# Tuning a nanobody against Toxin 50

The target is Toxin 50, from a bacterium of the Terrabacteria group, and the sequence used here may be a single domain of it. The binding site combines loops with neighbouring strands.

Target sequence: MTTYPSHNKVNVGQQEKHIPGTNNYKNEIAKGKVKSIIKGDANDVQRLLDEKAGTGTMIGNNKERVNFGEVIGQYVDPNTGIATDTTVGIIHYGKNGAHIVPARPK

Starting nanobody: QVQLVESGGGLVQAGGSLRLSCAASGITFRYFDMAWYRQDPGKQRALVARIKTDGSTNYDDSVKGRFTISRDNAKNTVHLQMNSLKPEDTAVYYCNANIEDYFLNYWGQGTQVTVSS

Folding the sequences together gives this model.
């Protein structure tokens, strides 16, 4: 299992692009983007990372698909805009921390 | 099924104009950044122009001031107005649709643009 040195630390700026009510989320929506959304806040994401990072399947060098075993948010379908509850997310590992993007439930 | 269908290519004299069109189906068009790329024989595709979901644009320096990208979200089309064409603009031009968050990256089949002296 490959991990980044900071795999347990949330990149709050990146994560907030997926948290409704934050300025970063509002900016992404104002740009016309479709964004899957996290249930809760950056502290909830930090708990999910602490519990489940490294337990999933790596995608390339810096992403990991994880079934978190609880609803973590909603996948927003880029073709329909329909939001669907999901337990699945992709952890994006980076130099300044990680963030979770909710993914299509399977 | 996602399709991007280019049209408007062809043969034109130097100094002339062409308007490329790309019709998209099978996607929610307004969510995609749209772009035109060109490909020369034996080379990788190179960005010519991009128009993002917010309407902002980027151009390769070699076409700035001569080419204009536009989108029509109601008709699911993106266009490239190519003015003051030069023989160096000769290439196959490809329509591209992209959403990075979703790892979605679609390509058209390409349309030939040939600019004669």
């Amino acid at each position: 299992m490959t991990t980044y040195p900071s795999h347990n630390k949330v990149n709050v700026g990146q994560q907030e692009k997926h948290i409704p009510g934050t300025n970063n989320y509002k900016n992404e929506i104002a740009k016309g983007k479709v964004k899957s959304i996290i249930k809760g806040d950056a502290n909830d994401v930090q708990r999910l990372l602490d519990e489940k990072a490294g337990t999933g399947t790596m995608i390339g060098n810096n992403k990991e698909r994880v079934n978190f075993g609880e609803v973590i948010g909603q996948y927003v379908d880029p073709n329909t805009g329909i939001a669907t509850d999901t337990t699945v997310g992709i952890i994006h590992y980076g130099k300044n921390g990680a963030h979770i993007v909710p993914a299509r439930p399977k | 099924q996602v399709q991007l269908v280019e049209s408007g290519g062809g043969l034109v004299q130097a100094g002339g104009s062409l308007r490329l069109s790309c019709a998209a189906s099978g996607i929610t068009f307004r969510y995609f950044d749209m772009a035109w790329y060109r490909q020369d024989p034996g080379k990788q595709r190179a960005l010519v122009a991009r128009i993002k979901t917010d309407g902002s644009t980027n151009y390769d320096d070699s076409v700035k001031g001569r080419f204009t990208i536009s989108r029509d979200n109601a008709k699911n089309t993106v266009h490239l107005q190519m003015n003051s064409l030069k023989p160096e603009d000769t290439a196959v031009y490809y329509c591209n649709a992209n959403i990075e968050d979703y790892f979605l990256n679609y390509w058209g089949q390409g349309t030939q643009v040939t600019v004669s002296s």

Residues are numbered sequentially along each chain, not by an antibody scheme. All structures and binding effects are computed rather than measured, so they may be mistaken.

At the start, the nanobody's Tyr31 (CDR1) and Tyr102 (CDR3) both rest against target Val34 and Pro78, while CDR2 hydrogen-bonds to the backbone of target Lys31. Each variant is built from and compared with the reference, the best design so far. Mutations always refer to the nanobody.

## Thr28Ile, Ile99Phe and Asp101Glu

Problem: What happens when Thr28Ile in CDR1 joins Ile99Phe and Asp101Glu in CDR3?

Solution: Predicted affinity falls, and the starting design remains the reference. There, Thr28 hydrogen-bonds to the backbone of target Asn79, Ile99 grazes target Val34 and Pro78, and Asp101 forms a salt bridge with target Lys35. The variant cannot be placed reliably, and no single mutation can be blamed.

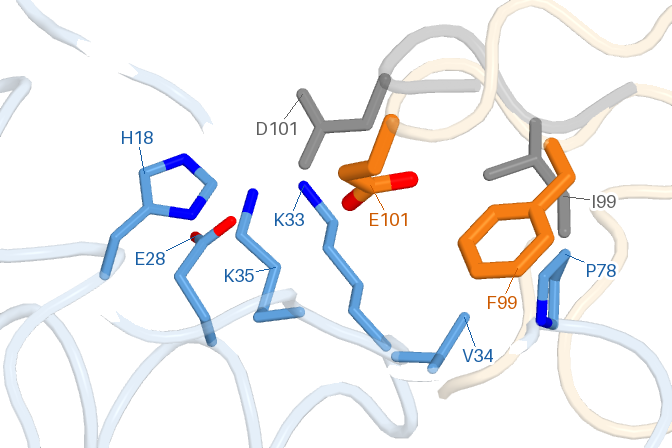
Asp101Glu and Ile99Phe are overlaid on the reference pose near target Val34, Lys35 and Pro78, with old side chains gray, new ones orange and target residues blue. Each close-up shows one of several predicted models, with close polar atoms joined by dashes; the text goes by what most predictions agree on, which may be fewer bonds.

## Thr28Ile, Asp101Glu and Tyr106His

Problem: What if Thr28Ile and Asp101Glu come with Tyr106His in CDR3 instead?

Solution: This variant comes out ahead in the prediction and becomes the reference. Ile28 lies against target Pro78, Asn79 and Thr80, and its backbone hydrogen-bonds to that of the proline. Glu101 keeps the bridge to target Lys35 and, probably through its extra length, also hydrogen-bonds to target His18 and touches target Val101. His106 brushes target Asn79, whereas Tyr106 has no steady contact. Nanobody Phe32 and Ile99 also settle against target Pro78. This comparison cannot divide the credit among the mutations.

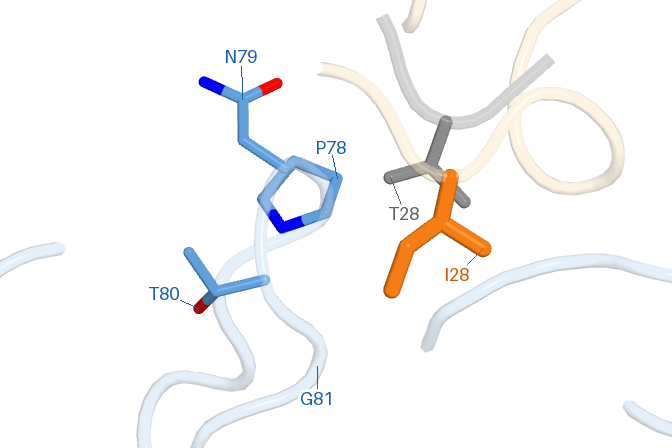
Thr28Ile is shown beside target Pro78, Asn79, Thr80 and Gly81.

## Phe103Ser

Problem: How does Phe103Ser, trading a CDR3 ring for a small polar group, affect binding?

Solution: Predicted affinity rises sharply, and the mutation is carried forward. Phe103 leans on target Lys63 and Ile90, whereas Ser103 meets target Ile59. Nanobody Glu100 gains a salt bridge with target Lys63, the Glu101 backbone hydrogen-bonds to target His92, and nanobody Tyr31 reaches target Lys33, although CDR2 loses its hydrogen bonds to target Lys31. Removing the ring plausibly gives CDR3 room to make polar contacts with the strands.

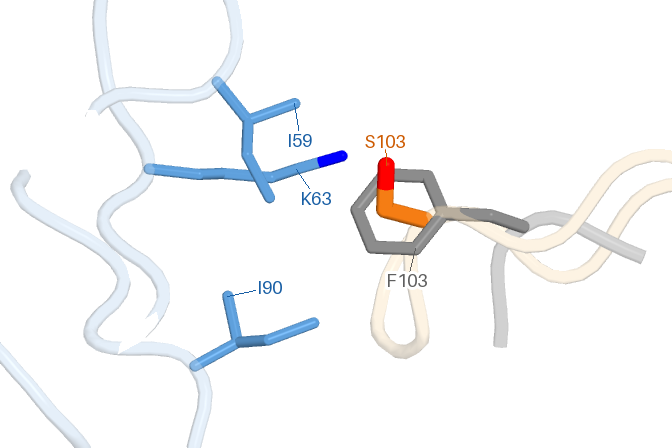
Phe103Ser is shown with target Ile59, Lys63 and Ile90.

## Ser103Pro

Problem: What does Ser103Pro do at the same position?

Solution: The variant is predicted to bind much more weakly, so serine stays. No dependable model shows what becomes of the contact with target Ile59. Proline restricts the backbone and lacks an amide hydrogen, which may distort CDR3.

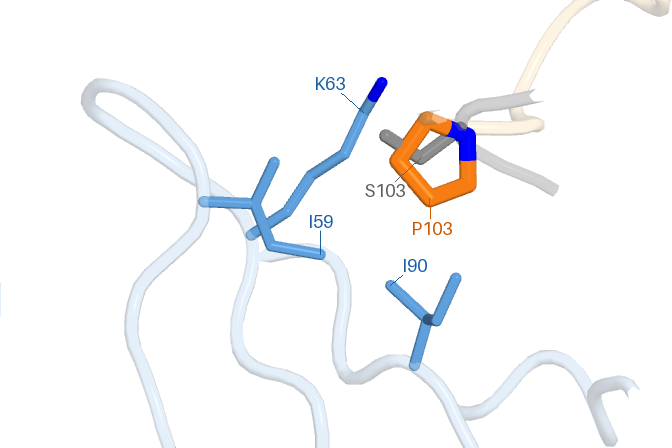
Ser103Pro is overlaid on the reference pose near target Ile59, Lys63 and Ile90.

## Gly26Tyr

Problem: What follows when Gly26Tyr adds a large side chain to CDR1?

Solution: Predicted affinity falls steeply, and glycine is kept. Gly26 only skims target Asn79, and the variant's placement is uncertain, so contacts do not explain the result. The loop may need glycine's flexibility.

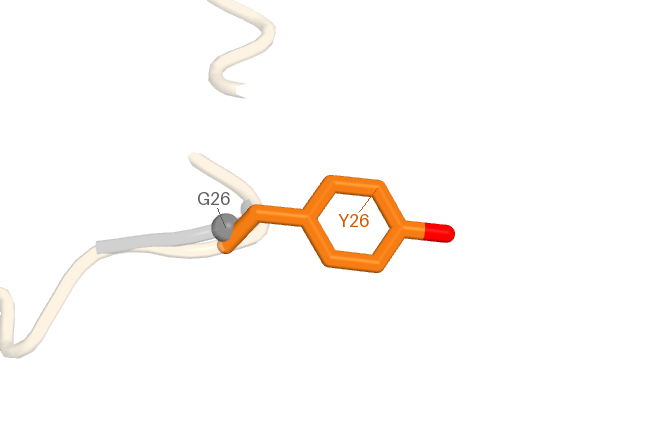
Gly26Tyr is overlaid on the reference pose, with no target residue close enough to draw.

## Ile28Leu

Problem: How does Ile28Leu, a swap between isomers, fare?

Solution: It comes out far behind in the prediction. Ile28 fits along target Pro78 to Thr80, but the leucine variant yields no trustworthy pose. Since both are hydrophobic and equal in size, isoleucine's branch next to the backbone may be what matters.

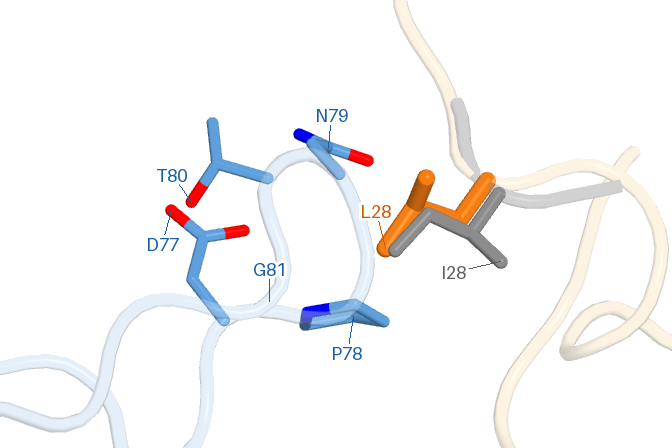
Ile28Leu is shown beside target residues Asp77 through Gly81.

## Tyr102Trp

Problem: What is the effect of enlarging a CDR3 ring with Tyr102Trp?

Solution: Predicted binding is far weaker. Tyr102 nestles among target Ser36, Tyr75, Pro78 and Val101, hydrogen-bonding to the target backbone at Ser36 and Val76. Trp102 holds no steady contact, the pose shifts, and nanobody Tyr31 and Ser103 leave target Lys33 and Ile59, respectively. Tryptophan probably cannot reproduce tyrosine's fit or the bonding of its hydroxyl.

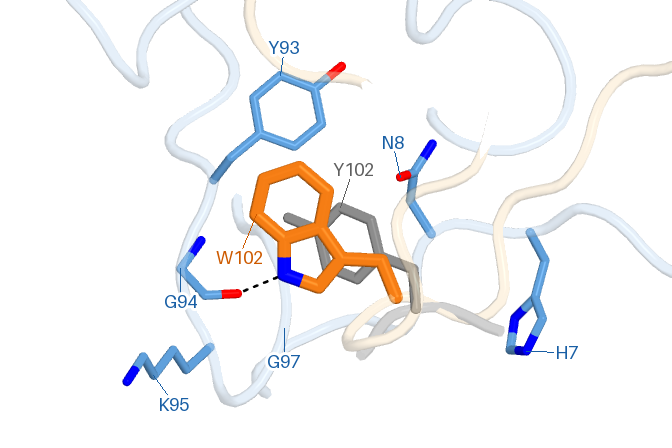
Tyr102Trp is shown near target His7, Asn8 and Tyr93, with the reference nanobody overlaid on the variant's pose.

## Tyr102Met

Problem: How does the flexible side chain of Tyr102Met compare?

Solution: Predicted affinity drops a long way. The variant has no reliable pose, but methionine lacks the ring that meets target Tyr75 and the hydroxyl that can bond to the target backbone, and both losses may contribute.

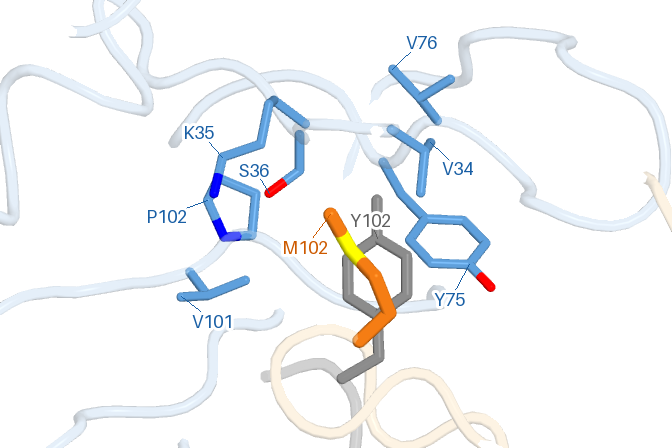
Tyr102Met is overlaid on the reference pose among target Ser36, Tyr75, Val76 and Val101.

## Ile28Thr

Problem: What happens when Ile28Thr restores the starting residue?

Solution: The reversal lands far behind in the prediction, so isoleucine stays. Thr28 hydrogen-bonds to the backbone of target Pro78 and Asn79, and nanobody Tyr102 gains a hydrogen bond to target Ser36, but isoleucine's packing is gone. Threonine shares its branching and leucine its hydrophobicity, which suggests that this position needs both.

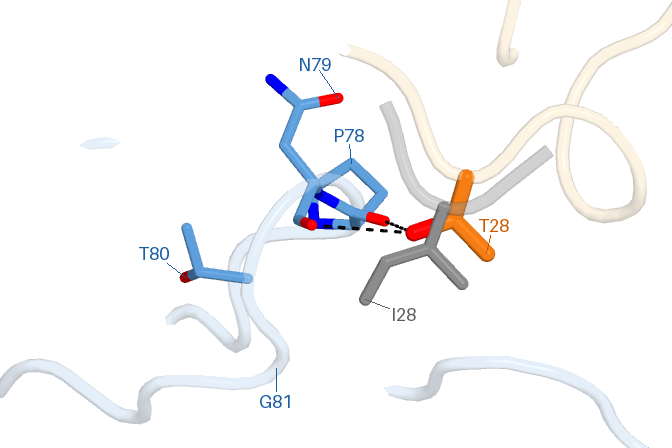
Ile28Thr is shown with target Pro78, Asn79, Thr80 and Gly81.

## Gly26Tyr, Ile99Met and Tyr102Val

Problem: How do Gly26Tyr, Ile99Met and Tyr102Val behave together?

Solution: The combination is predicted to bind far more weakly. It cannot be positioned with confidence, so whether Met99 keeps Ile99's contact with target Pro78 is unknown. Gly26Tyr is already costly alone, and valine cannot make tyrosine's side-chain hydrogen bonds, so the result says little about Met99.

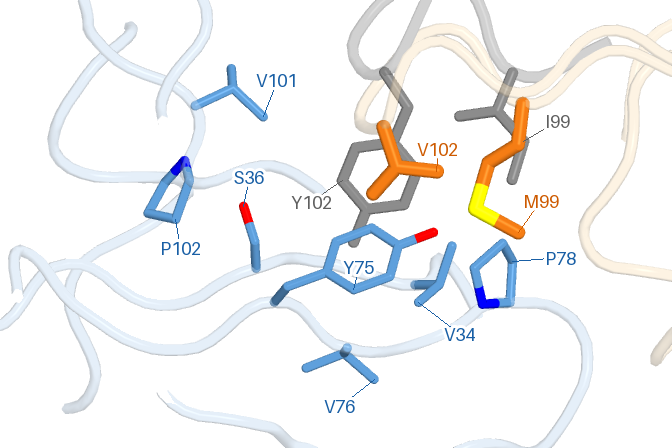
Tyr102Val and Ile99Met are overlaid on the reference pose near target Val34, Tyr75 and Pro78.

## Tyr31Phe, Glu100Met and Tyr102Asn

Problem: What comes of combining Tyr31Phe, Glu100Met and Tyr102Asn?

Solution: Predicted affinity falls heavily. In the reference, Tyr31 contacts target Lys33, Val34 and Pro78, and Glu100 pairs with target Lys63. The mutations remove Tyr31's hydroxyl, Glu100's charge and Tyr102's ring at once. No convincing pose emerges, and their effects cannot be separated.

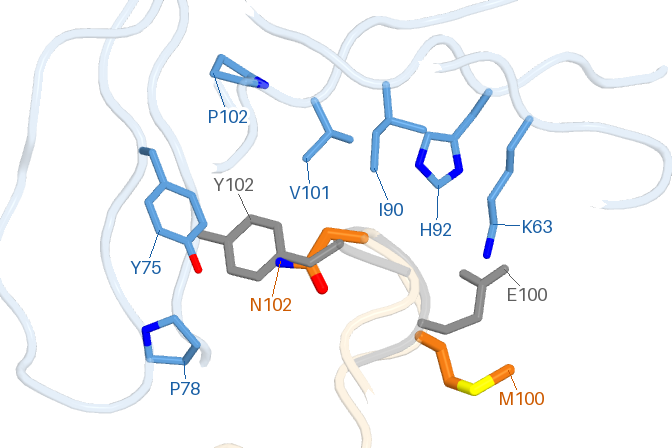
Tyr102Asn and Glu100Met are overlaid on the reference pose near target Lys63, Tyr75 and His92.

## Tyr102Leu

Problem: Where does Tyr102Leu, with its branched hydrophobic side chain, stand?

Solution: It finishes far behind in the prediction. Its placement is doubtful, but hydrophobic bulk alone seems a poor substitute for tyrosine's packing and its hydrogen bonds to target Ser36 and Val76.

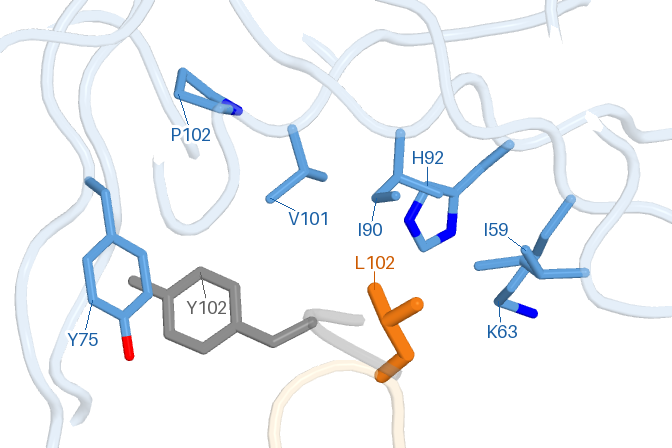
Tyr102Leu is shown with target Tyr75, Ile90, His92 and Val101.

## Ile99Phe

Problem: What does Ile99Phe do as a single mutation?

Solution: The variant is predicted to bind more tightly and becomes the reference. Ile99 rests on target Pro78, while the larger ring spans both that proline and target Val34, a likely match for these nonpolar side chains. Target Asn79 gains packing from nanobody Ile27 and hydrogen bonds with His106 and the Ile28 backbone. In exchange, nanobody Ile28, Tyr31 and Glu101 lose packing on target Pro78, Lys33 and Val101, respectively.

The first variant also carries Phe99 yet comes out behind in the prediction. It retains Phe103 and Tyr106, so the ring's value may depend on the rest of CDR3.

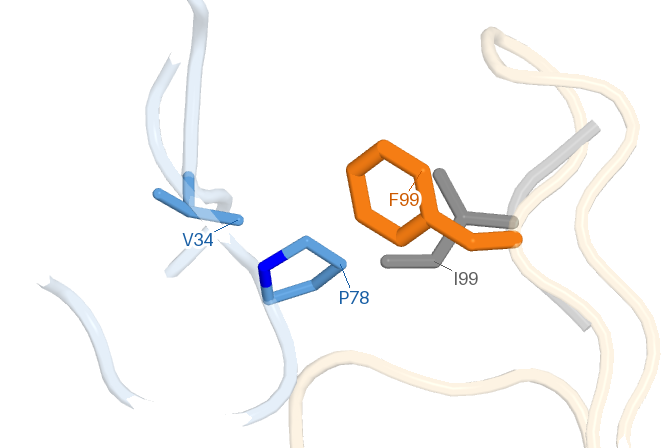
Ile99Phe is shown with target Val34 and Pro78.

## Tyr102Glu

Problem: How does the interface respond to the negative charge of Tyr102Glu?

Solution: Predicted affinity falls markedly. Of tyrosine's contacts, Glu102 keeps only the packing against target Tyr75, and nanobody Ile28 loses its backbone hydrogen bonds to target Pro78 and Asn79. A charge may be costly here, but the other substitutions suggest that losing tyrosine is itself damaging.

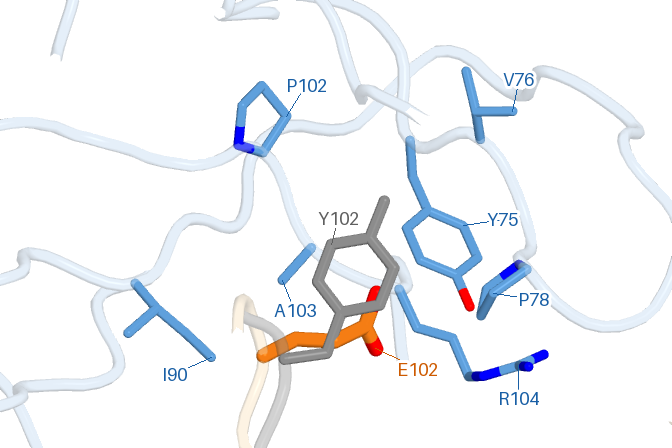
Tyr102Glu is shown among target Tyr75, Val76, Pro78 and Arg104.

## Ile27Phe

Problem: What changes when Ile27Phe places a ring in CDR1?

Solution: Modelled binding is much weaker, so Ile27 stays. Either side chain touches target Asn79, but the neighbouring nanobody Ile28 loses its backbone hydrogen bond to that residue. The ring may nudge CDR1 out of alignment, though this small change hardly explains so large a drop.

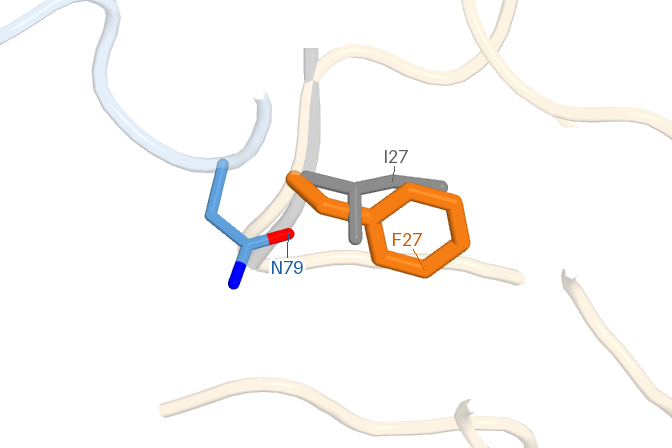
Ile27Phe is shown beside target Asn79.

## Leu104Phe

Problem: How does Leu104Phe in CDR3 turn out?

Solution: It comes out far behind in the prediction, and leucine is retained. Leu104 makes only glancing contact with target Pro78 and Asn79, and the variant's pose is unresolved, so the contacts offer no explanation.

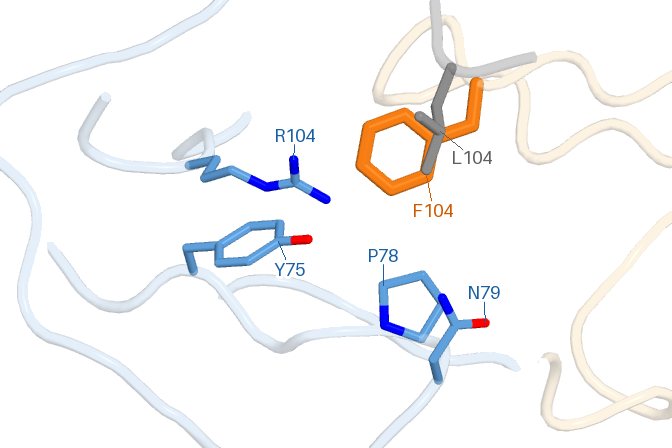
Leu104Phe is shown with target Tyr75, Pro78, Asn79 and Arg104.

## The resulting design and what the target wants

The best design carries Thr28Ile, Ile99Phe, Asp101Glu, Phe103Ser and Tyr106His. It is predicted to bind far more tightly than the start, with a confidently modelled interface.

Final nanobody: QVQLVESGGGLVQAGGSLRLSCAASGIIFRYFDMAWYRQDPGKQRALVARIKTDGSTNYDDSVKGRFTISRDNAKNTVHLQMNSLKPEDTAVYYCNANFEEYSLNHWGQGTQVTVSS

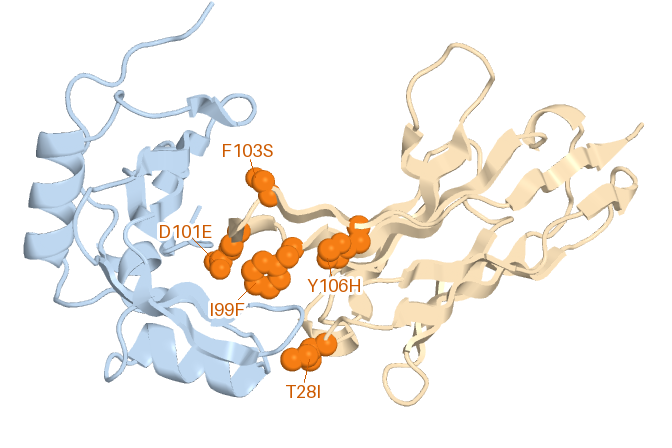
The whole final complex shows the target in pale blue and the nanobody in pale orange, with side chains that differ from the start as orange spheres.

The predictions favor a binder that covers the target loop from Pro78 to Thr80. Nanobody position 28 does best as isoleucine, combining hydrophobic packing with backbone hydrogen bonds. Aromatic rings at nanobody positions 31, 32 and 99 gather around target Pro78, while His106, never tested alone, hydrogen-bonds to target Asn79.

In CDR3, they favor tyrosine at 102 over every replacement tried, probably because it both packs on target Tyr75 and bonds to the backbone of target Val76. Glutamates at nanobody positions 100 and 101 pair with target Lys63 and Lys35, respectively, and a small serine at 103 appears to leave them room.

On the nanobody, the predictions argue against replacing Tyr102, using leucine or threonine at 28, placing proline or phenylalanine at 103, or introducing aromatic bulk at 26, 27 or 104.